# A nanobody against a PqqD family protein

One arginine stands out on this patch of a PqqD family protein: a long, positively charged side chain among valines, alanines and leucines. The binder facing it is a nanobody. All structures here are models, and every effect on binding is a prediction drawn from them, not a measurement.

Target sequence: MEVTKMQISGVAKVATTADGKTVLEVAGRPAFELNRVALSIWTRLEAGQSPEEISAQIASEFKAPEELAARDVTRFIKKLKDNLLVYDEN

Starting nanobody: QVQLVESGGGLVRTGGSLRLSCAASGSKHVPDLTKWYRQAPGLQREWIATINLAGLTKYASSVEGRFTGSRENEETVYLYLNNLEPEDTAVYYCEVVYLLEGKSYWGQGTQVTVSS

Residues are numbered sequentially along each chain, not by an antibody scheme. Each mutant is built on and compared with the template, the best design so far. All swaps are in the binder.

At the start, the binder's Leu33, in the CDR1 loop, touches target Asn83. CDR2 covers target Val11, Val26, Ala27, Arg29 and Leu84, while its Asn52 hydrogen-bonds to the backbone of target Asn83. In CDR3, Leu99 and Leu100 lie along the target strand from Pro30 to Phe32.

## The hydrophobic contacts of the three loops

Problem: Is T50S/L100F predicted to help or harm binding?

Solution: It harms it. In the template, Thr50 rests on target Leu84, and Leu100 on target Pro30, Ala31 and Phe32. Serine removes a methyl group and phenylalanine adds a rigid ring. Either could spoil the fit, but the mutant has no reliable pose to inspect.

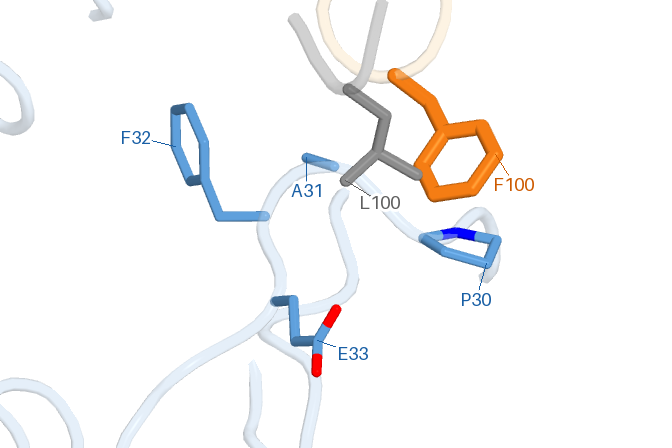
Close-up of L100F with target Pro30, Ala31, Phe32 and Glu33, showing the old side chain in gray, the new in orange and the target in blue. In every panel, a dashed line is a polar contact in that particular model; only those that persist from model to model count as bonds in the text.

Problem: Does the L56V mutant gain or lose predicted affinity?

Solution: It loses affinity. Leu56 in CDR2 lies against target Val11 and Leu84. Valine is also hydrophobic but shorter, so it may fill that space less well, though the model cannot place this mutant with confidence.

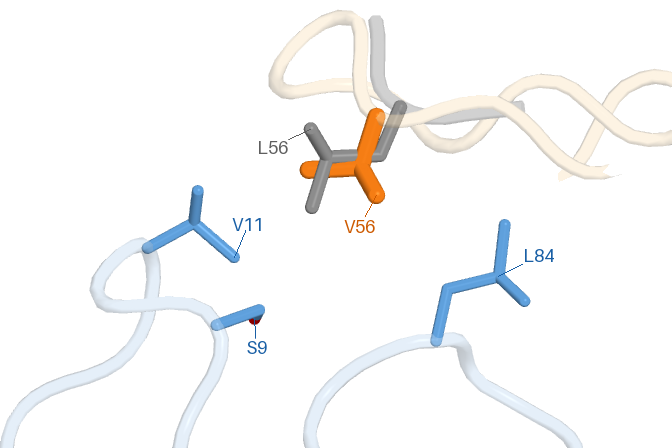
L56V beside target Ser9, Val11 and Leu84.

Problem: True or false: relative to the template, L56F/L100N would favor binding.

Solution: False; it is predicted to disfavor binding strongly. A ring replaces the leucine on target Val11 and Leu84, and a polar amide replaces the one on target Pro30 to Phe32. Crowding and lost hydrophobic contact are both plausible, but the pose is uncertain.

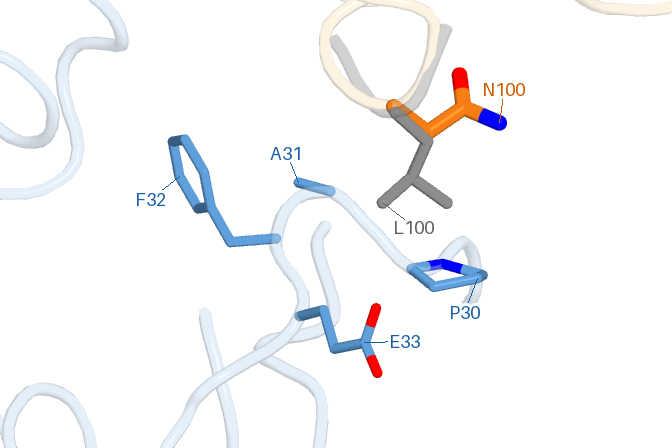
L100N, laid onto the earlier design's pose, with target Pro30, Ala31, Phe32 and Glu33.

Problem: Is L33N/A54T worth synthesizing for tighter binding?

Solution: No, it is expected to bind worse. Leu33 gives up its hydrophobic side chain at target Asn83, while Ala54, on target Val11, becomes larger and branched. Without a dependable pose, neither swap can be singled out.

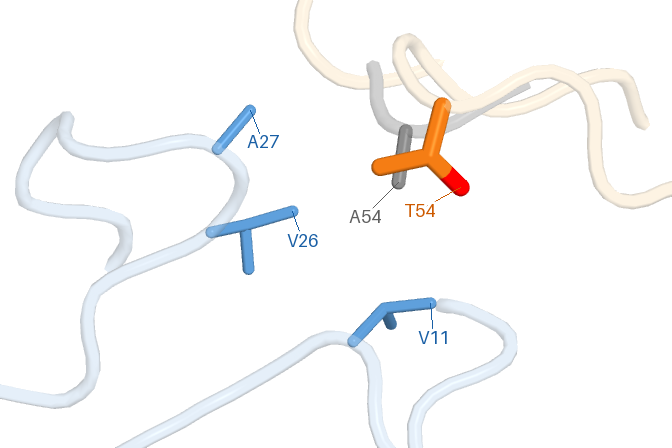
A54T near target Val11, Val26 and Ala27.

Problem: How does L56F/L100F change predicted binding?

Solution: It erodes binding badly, and no clear pose emerges. The leucines on target Val11 and Leu84 and on the target strand both become aromatic, so hydrophobicity alone seems insufficient. Both mutants carrying Phe56 fall sharply, which casts suspicion on it without isolating it.

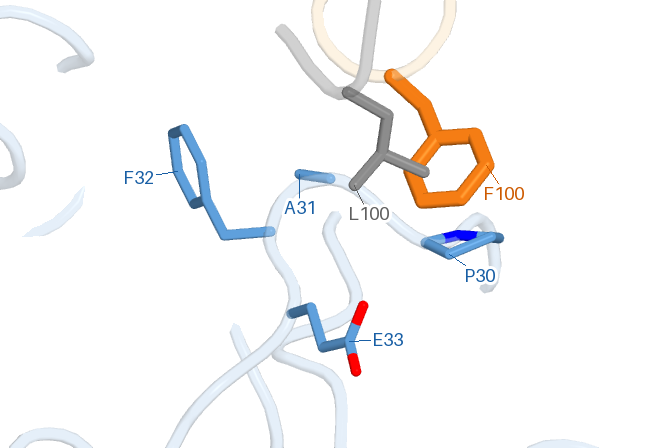
L100F against target Pro30, Ala31, Phe32 and Glu33.

## CDR1 and target Arg29

Problem: Is V30A/D32L expected to enhance or reduce affinity?

Solution: It is expected to enhance it greatly, and this mutant becomes the template. In CDR1, Val30 only grazes target Arg29 and Asp32 has no stable partner. Now Ala30 nestles against that arginine, and Leu32 meets target Val26, Ala31 and Asn83.

The binder's Lys28 also gains a backbone hydrogen bond to target Arg29, and framework Glu74 packs against the arginine and forms a salt bridge with it, while Leu99 leaves target Ala31. A smaller residue at 30 may make room for the arginine as leucine covers nonpolar surface, but the swaps share the credit.

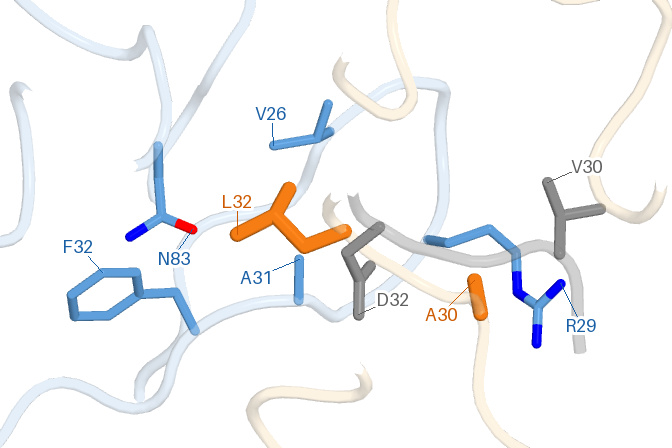
D32L and V30A with target Val26, Arg29, Ala31, Phe32 and Asn83.

Problem: Does A30Q help or harm binding in the model?

Solution: It harms it severely. Gln30 still touches target Arg29, but the arginine loses its hydrogen bond to the binder's Lys28 backbone and its packing with Glu74. The longer side chain probably disturbs that arrangement, suggesting that position 30 should stay small.

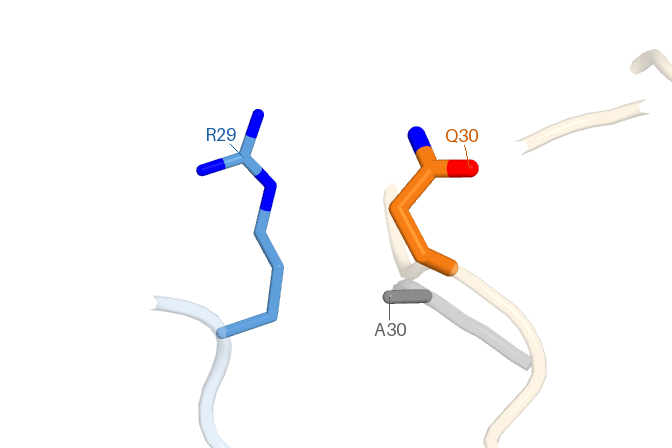
A30Q beside target Arg29.

## Around target Asn83 and Leu84

Problem: Does the T50V mutant gain or lose predicted affinity?

Solution: Neither; affinity is about unchanged, and Thr50 stays. Valine has nearly threonine's shape and rests on target Leu84 just as it does, so the hydroxyl seems to matter little.

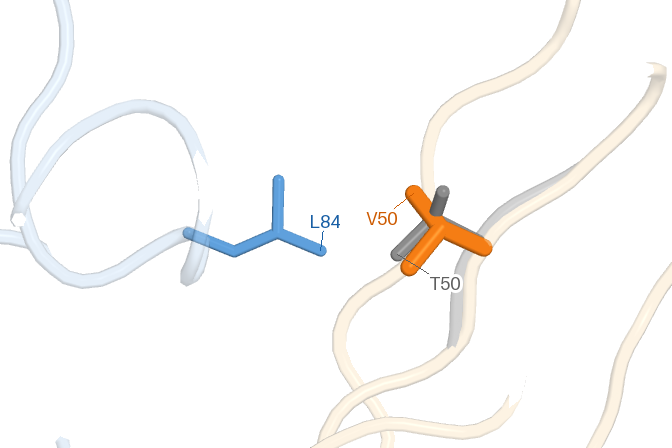
T50V against target Leu84.

Problem: True or false: L33Y/N52H would favor binding.

Solution: False; the prediction is much weaker binding. Leu33 touches target Asn83, and Asn52 bonds to that residue's backbone while contacting target Leu84. Two rings could crowd this helix end and break the bond, though the mutant's pose is too uncertain to tell.

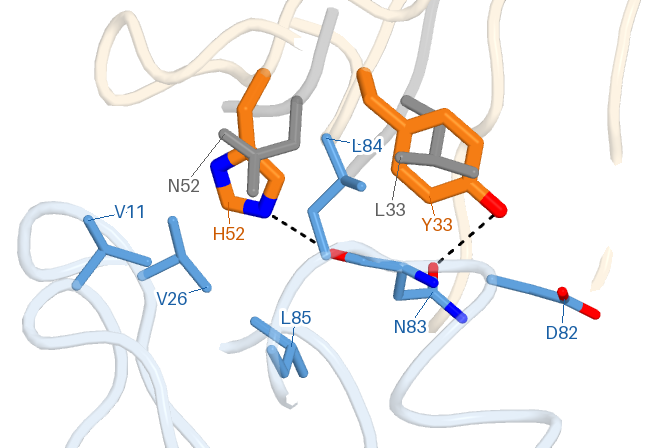
N52H and L33Y among target Val11, Val26, Asp82, Asn83, Leu84 and Leu85.

Problem: Is L33F/L100R worth making for tighter binding?

Solution: No, it is predicted to bind far worse. Phenylalanine adds bulk where Leu33 meets target Asn83, and arginine brings charge to Leu100's nonpolar patch on target Pro30 to Phe32. Target Glu33 lies nearby, but no trustworthy pose shows a compensating salt bridge.

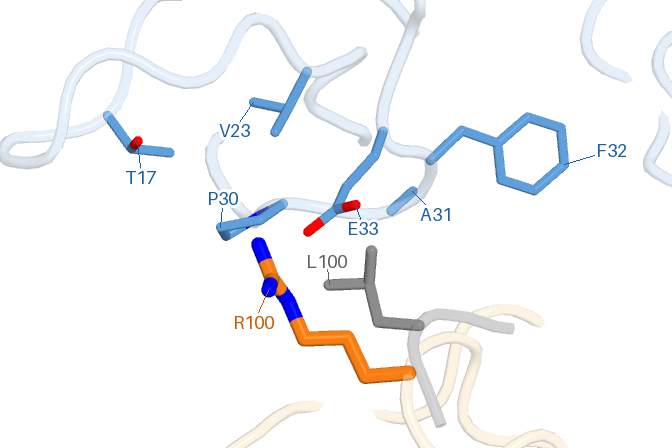
L100R with target Thr17, Val23, Pro30, Ala31, Phe32 and Glu33.

Problem: What does L53N/L56D do to predicted binding?

Solution: It erodes it sharply and leaves the pose unresolved. In CDR2, Leu53 covers target Val26, Ala27 and Arg29, and Leu56 covers target Val11 and Leu84. An amide and a carboxylate are costly to bury against such largely nonpolar surface, which likely explains the drop.

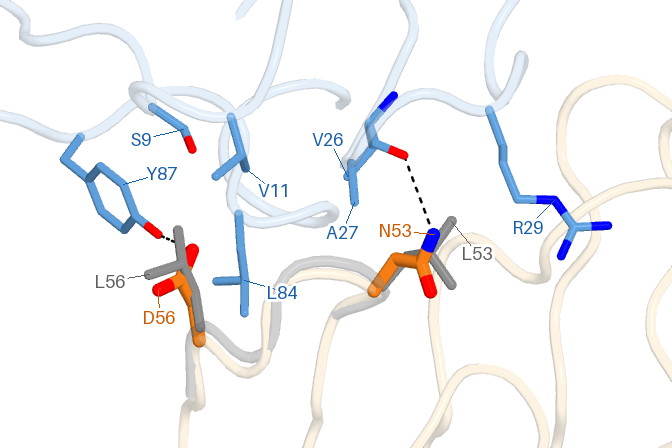
L53N and L56D with target Ser9, Val11, Val26, Ala27, Arg29, Leu84 and Tyr87.

## The target strands from Val26 to Phe32

Problem: Is L32D/L99I expected to enhance or reduce affinity?

Solution: It is expected to reduce it. Ile99 keeps Leu99's contact with target Phe32, while Asp32 trades leucine's packing on target Val26, Ala31 and Asn83 for a salt bridge with target Arg29.

That arginine now hydrogen-bonds to the binder's His29 and the Ala30 backbone, but loses the Lys28 bond and its packing with Ala30 and Glu74. The new polar contacts apparently do not repay the losses.

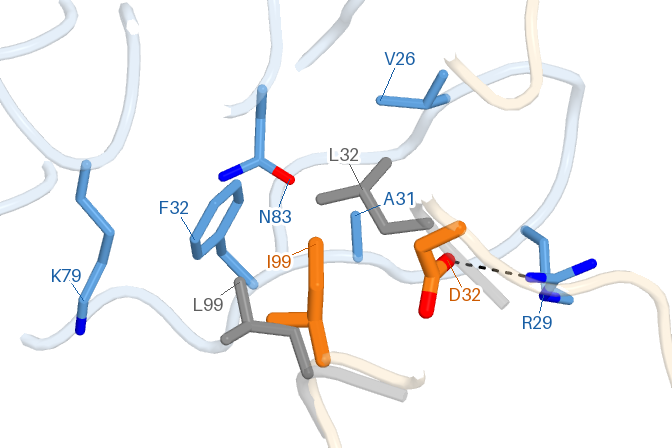
L32D and L99I with target Val26, Arg29, Ala31, Phe32, Lys79 and Asn83.

Problem: Is L32V/L53F predicted to help or harm binding?

Solution: It harms it greatly. Val32 keeps target Ala31 and Asn83 but misses Val26. Phe53 retains target Val26, leaves Ala27 and Arg29, and reaches Ile8, Val11, Ala12 and Leu85.

The binder's Leu56 loses target Val11 and Leu84, and CDR1 exchanges its Lys28 bond for others to target Arg29 and Pro30. The ring may gain its contacts by displacing a neighbor.

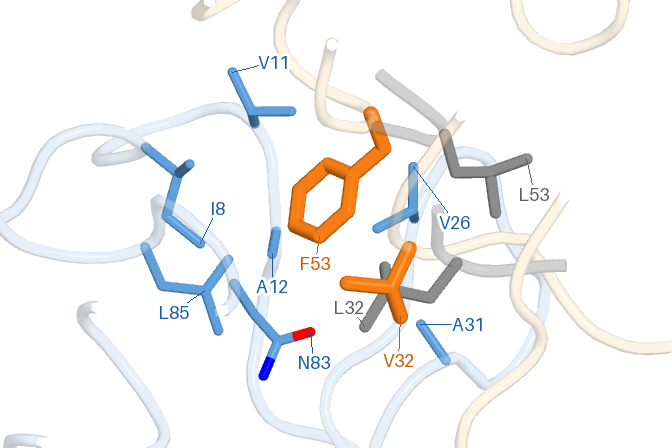
L53F and L32V with target Ile8, Val11, Ala12, Val26, Ala31, Asn83 and Leu85.

Problem: Does the L99A mutant gain or lose predicted affinity?

Solution: It gains affinity and becomes the template. Leu99 packs against target Phe32, whereas Ala99 only brushes target Ala31 and Phe32. The binder's Leu32 shifts from target Val26 and Ala31 onto Phe32, and Leu53 slips off target Arg29. Trimming CDR3 may relieve crowding between the loops, though contacts alone do not establish why it helps.

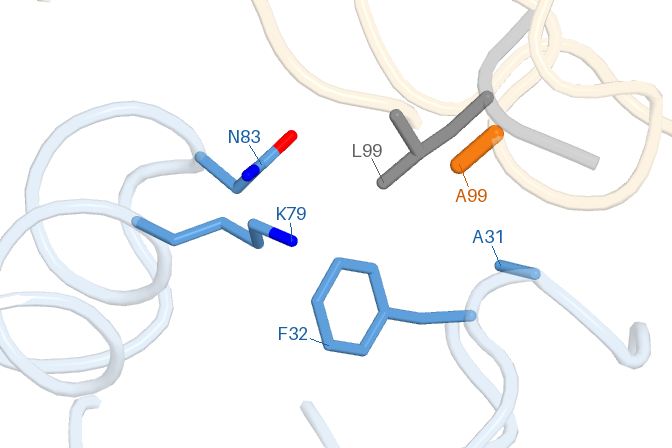
L99A near target Ala31, Phe32, Lys79 and Asn83.

Problem: True or false: L32P would favor binding.

Solution: False; modeled binding is far weaker. Leu32 lies on target Phe32 and Asn83, but proline scarcely reaches target Ala31. Although the binder's Leu53 regains target Arg29, Lys28 loses its bond to that arginine, and Asn52 loses one to the target Leu84 backbone. Proline's constrained backbone may distort CDR1.

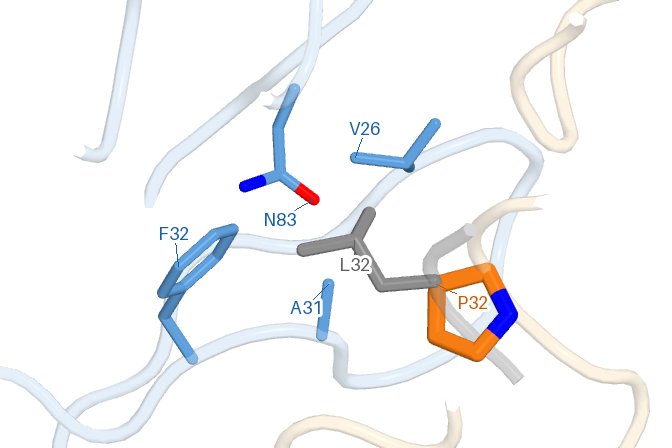
L32P with target Val26, Ala31, Phe32 and Asn83.

## The edges of CDR2 and CDR1

Problem: On this template, is L56V worth synthesizing for tighter binding?

Solution: No, it is again predicted to bind worse. Val56 keeps leucine's partners, target Val11 and Leu84. Elsewhere, the binder's Leu100 loses target Glu33, while Leu32 regains target Val26 and Ala31 and Leu53 regains target Arg29. These shifts offer no clear explanation; valine may simply fit less snugly.

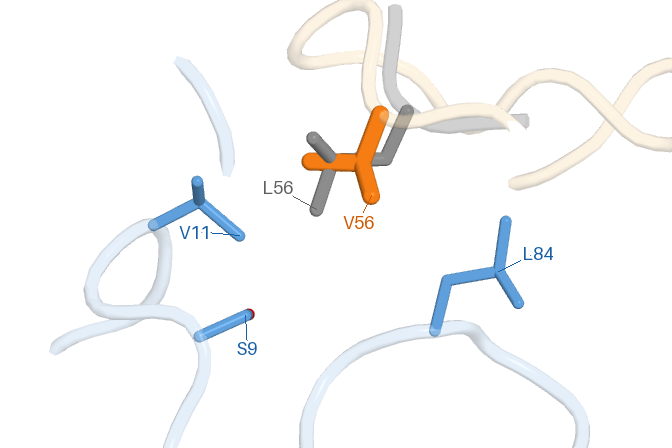
L56V with target Ser9, Val11 and Leu84.

Problem: How does H29Y/L32T change predicted binding?

Solution: It boosts binding, and the template takes both swaps. Tyr29, like His29, only skims target Arg29. Thr32 keeps leucine's contact with target Phe32 and exchanges target Asn83 for Ala31. The binder's Leu53 returns to target Arg29, while Asn52 loses its bond to the target Leu84 backbone. Compact threonine may suit the strand, but neither swap is tested alone.

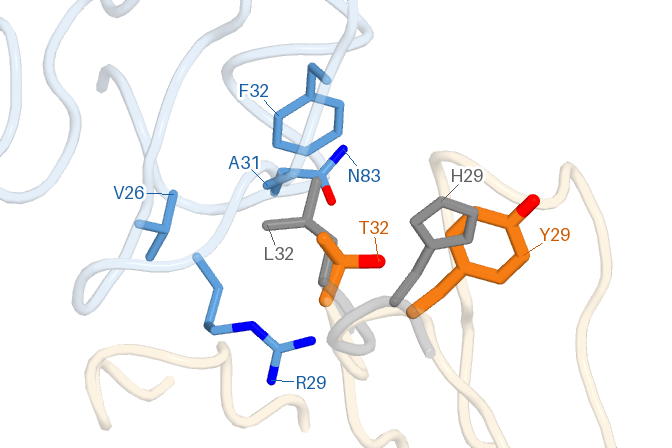
L32T and H29Y with target Val26, Arg29, Ala31, Phe32 and Asn83.

Problem: Is Y29E/L53I expected to enhance or reduce affinity?

Solution: It is expected to reduce it greatly. Despite its opposite charge, Glu29 loses even tyrosine's faint touch on target Arg29. Ile53 keeps target Val26 but not Ala27 or Arg29, so branching closer to the backbone may cost useful reach.

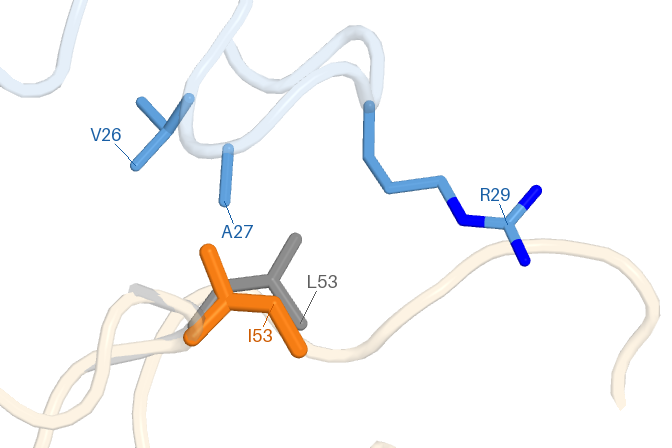
L53I with target Val26, Ala27 and Arg29.

Problem: Does Y29L/L33F help or harm predicted binding?

Solution: It harms it badly. Leu29 grazes target Arg29 as tyrosine does, and Phe33 contacts target Asn83 as leucine does, so the contacts leave the drop unexplained. Every mutant with a ring at 33 fares poorly, though always alongside another swap.

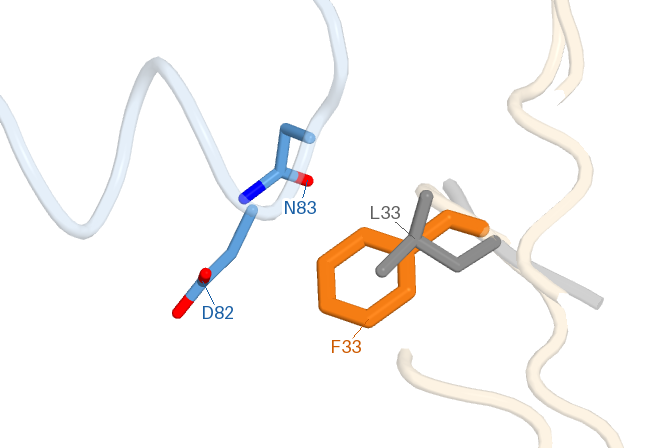
L33F beside target Asp82 and Asn83.

## What the target wants

The best design carries H29Y/V30A/D32T/L99A. It is predicted to bind far better than the start, and its interface is modeled with confidence.

Final nanobody: QVQLVESGGGLVRTGGSLRLSCAASGSKYAPTLTKWYRQAPGLQREWIATINLAGLTKYASSVEGRFTGSRENEETVYLYLNNLEPEDTAVYYCEVVYALEGKSYWGQGTQVTVSS

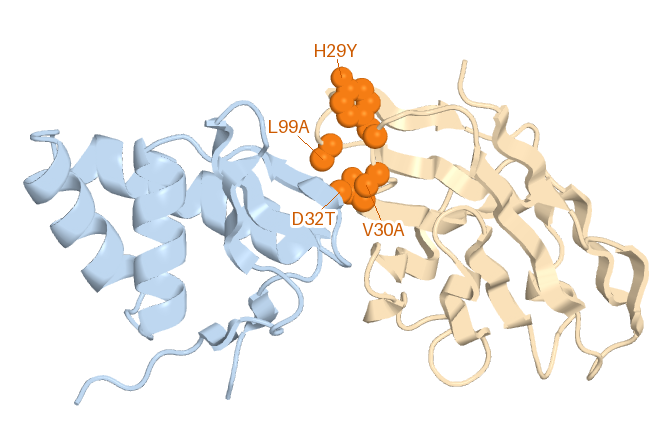
The final complex, with the target in pale blue, the binder in pale orange and side chains that differ from the start as orange spheres.

The predictions favor enclosing target Arg29 with the binder's Lys28 backbone, a small Ala30, Leu53 and a salt bridge from Glu74. Along the target strand from Pro30 to Glu33, they favor compact Thr32 and Ala99 beside Leu100. Tyr29 accompanies these, with no clear role.

On target Val11 and Leu84, they favor the reach of Leu56, supported by Ala54, Lys58 and either threonine or valine at 50. At target Asn83, they favor keeping the binder's Leu33 and the hydrogen bond from Asn52.

The clearest things to avoid are glutamine at 30, proline at 32 and valine at 56, each tested alone. Aromatic or polar replacements for the leucines at 33, 53, 56 and 100 also look unfavorable, as does isoleucine at 53, although that evidence comes only from paired swaps.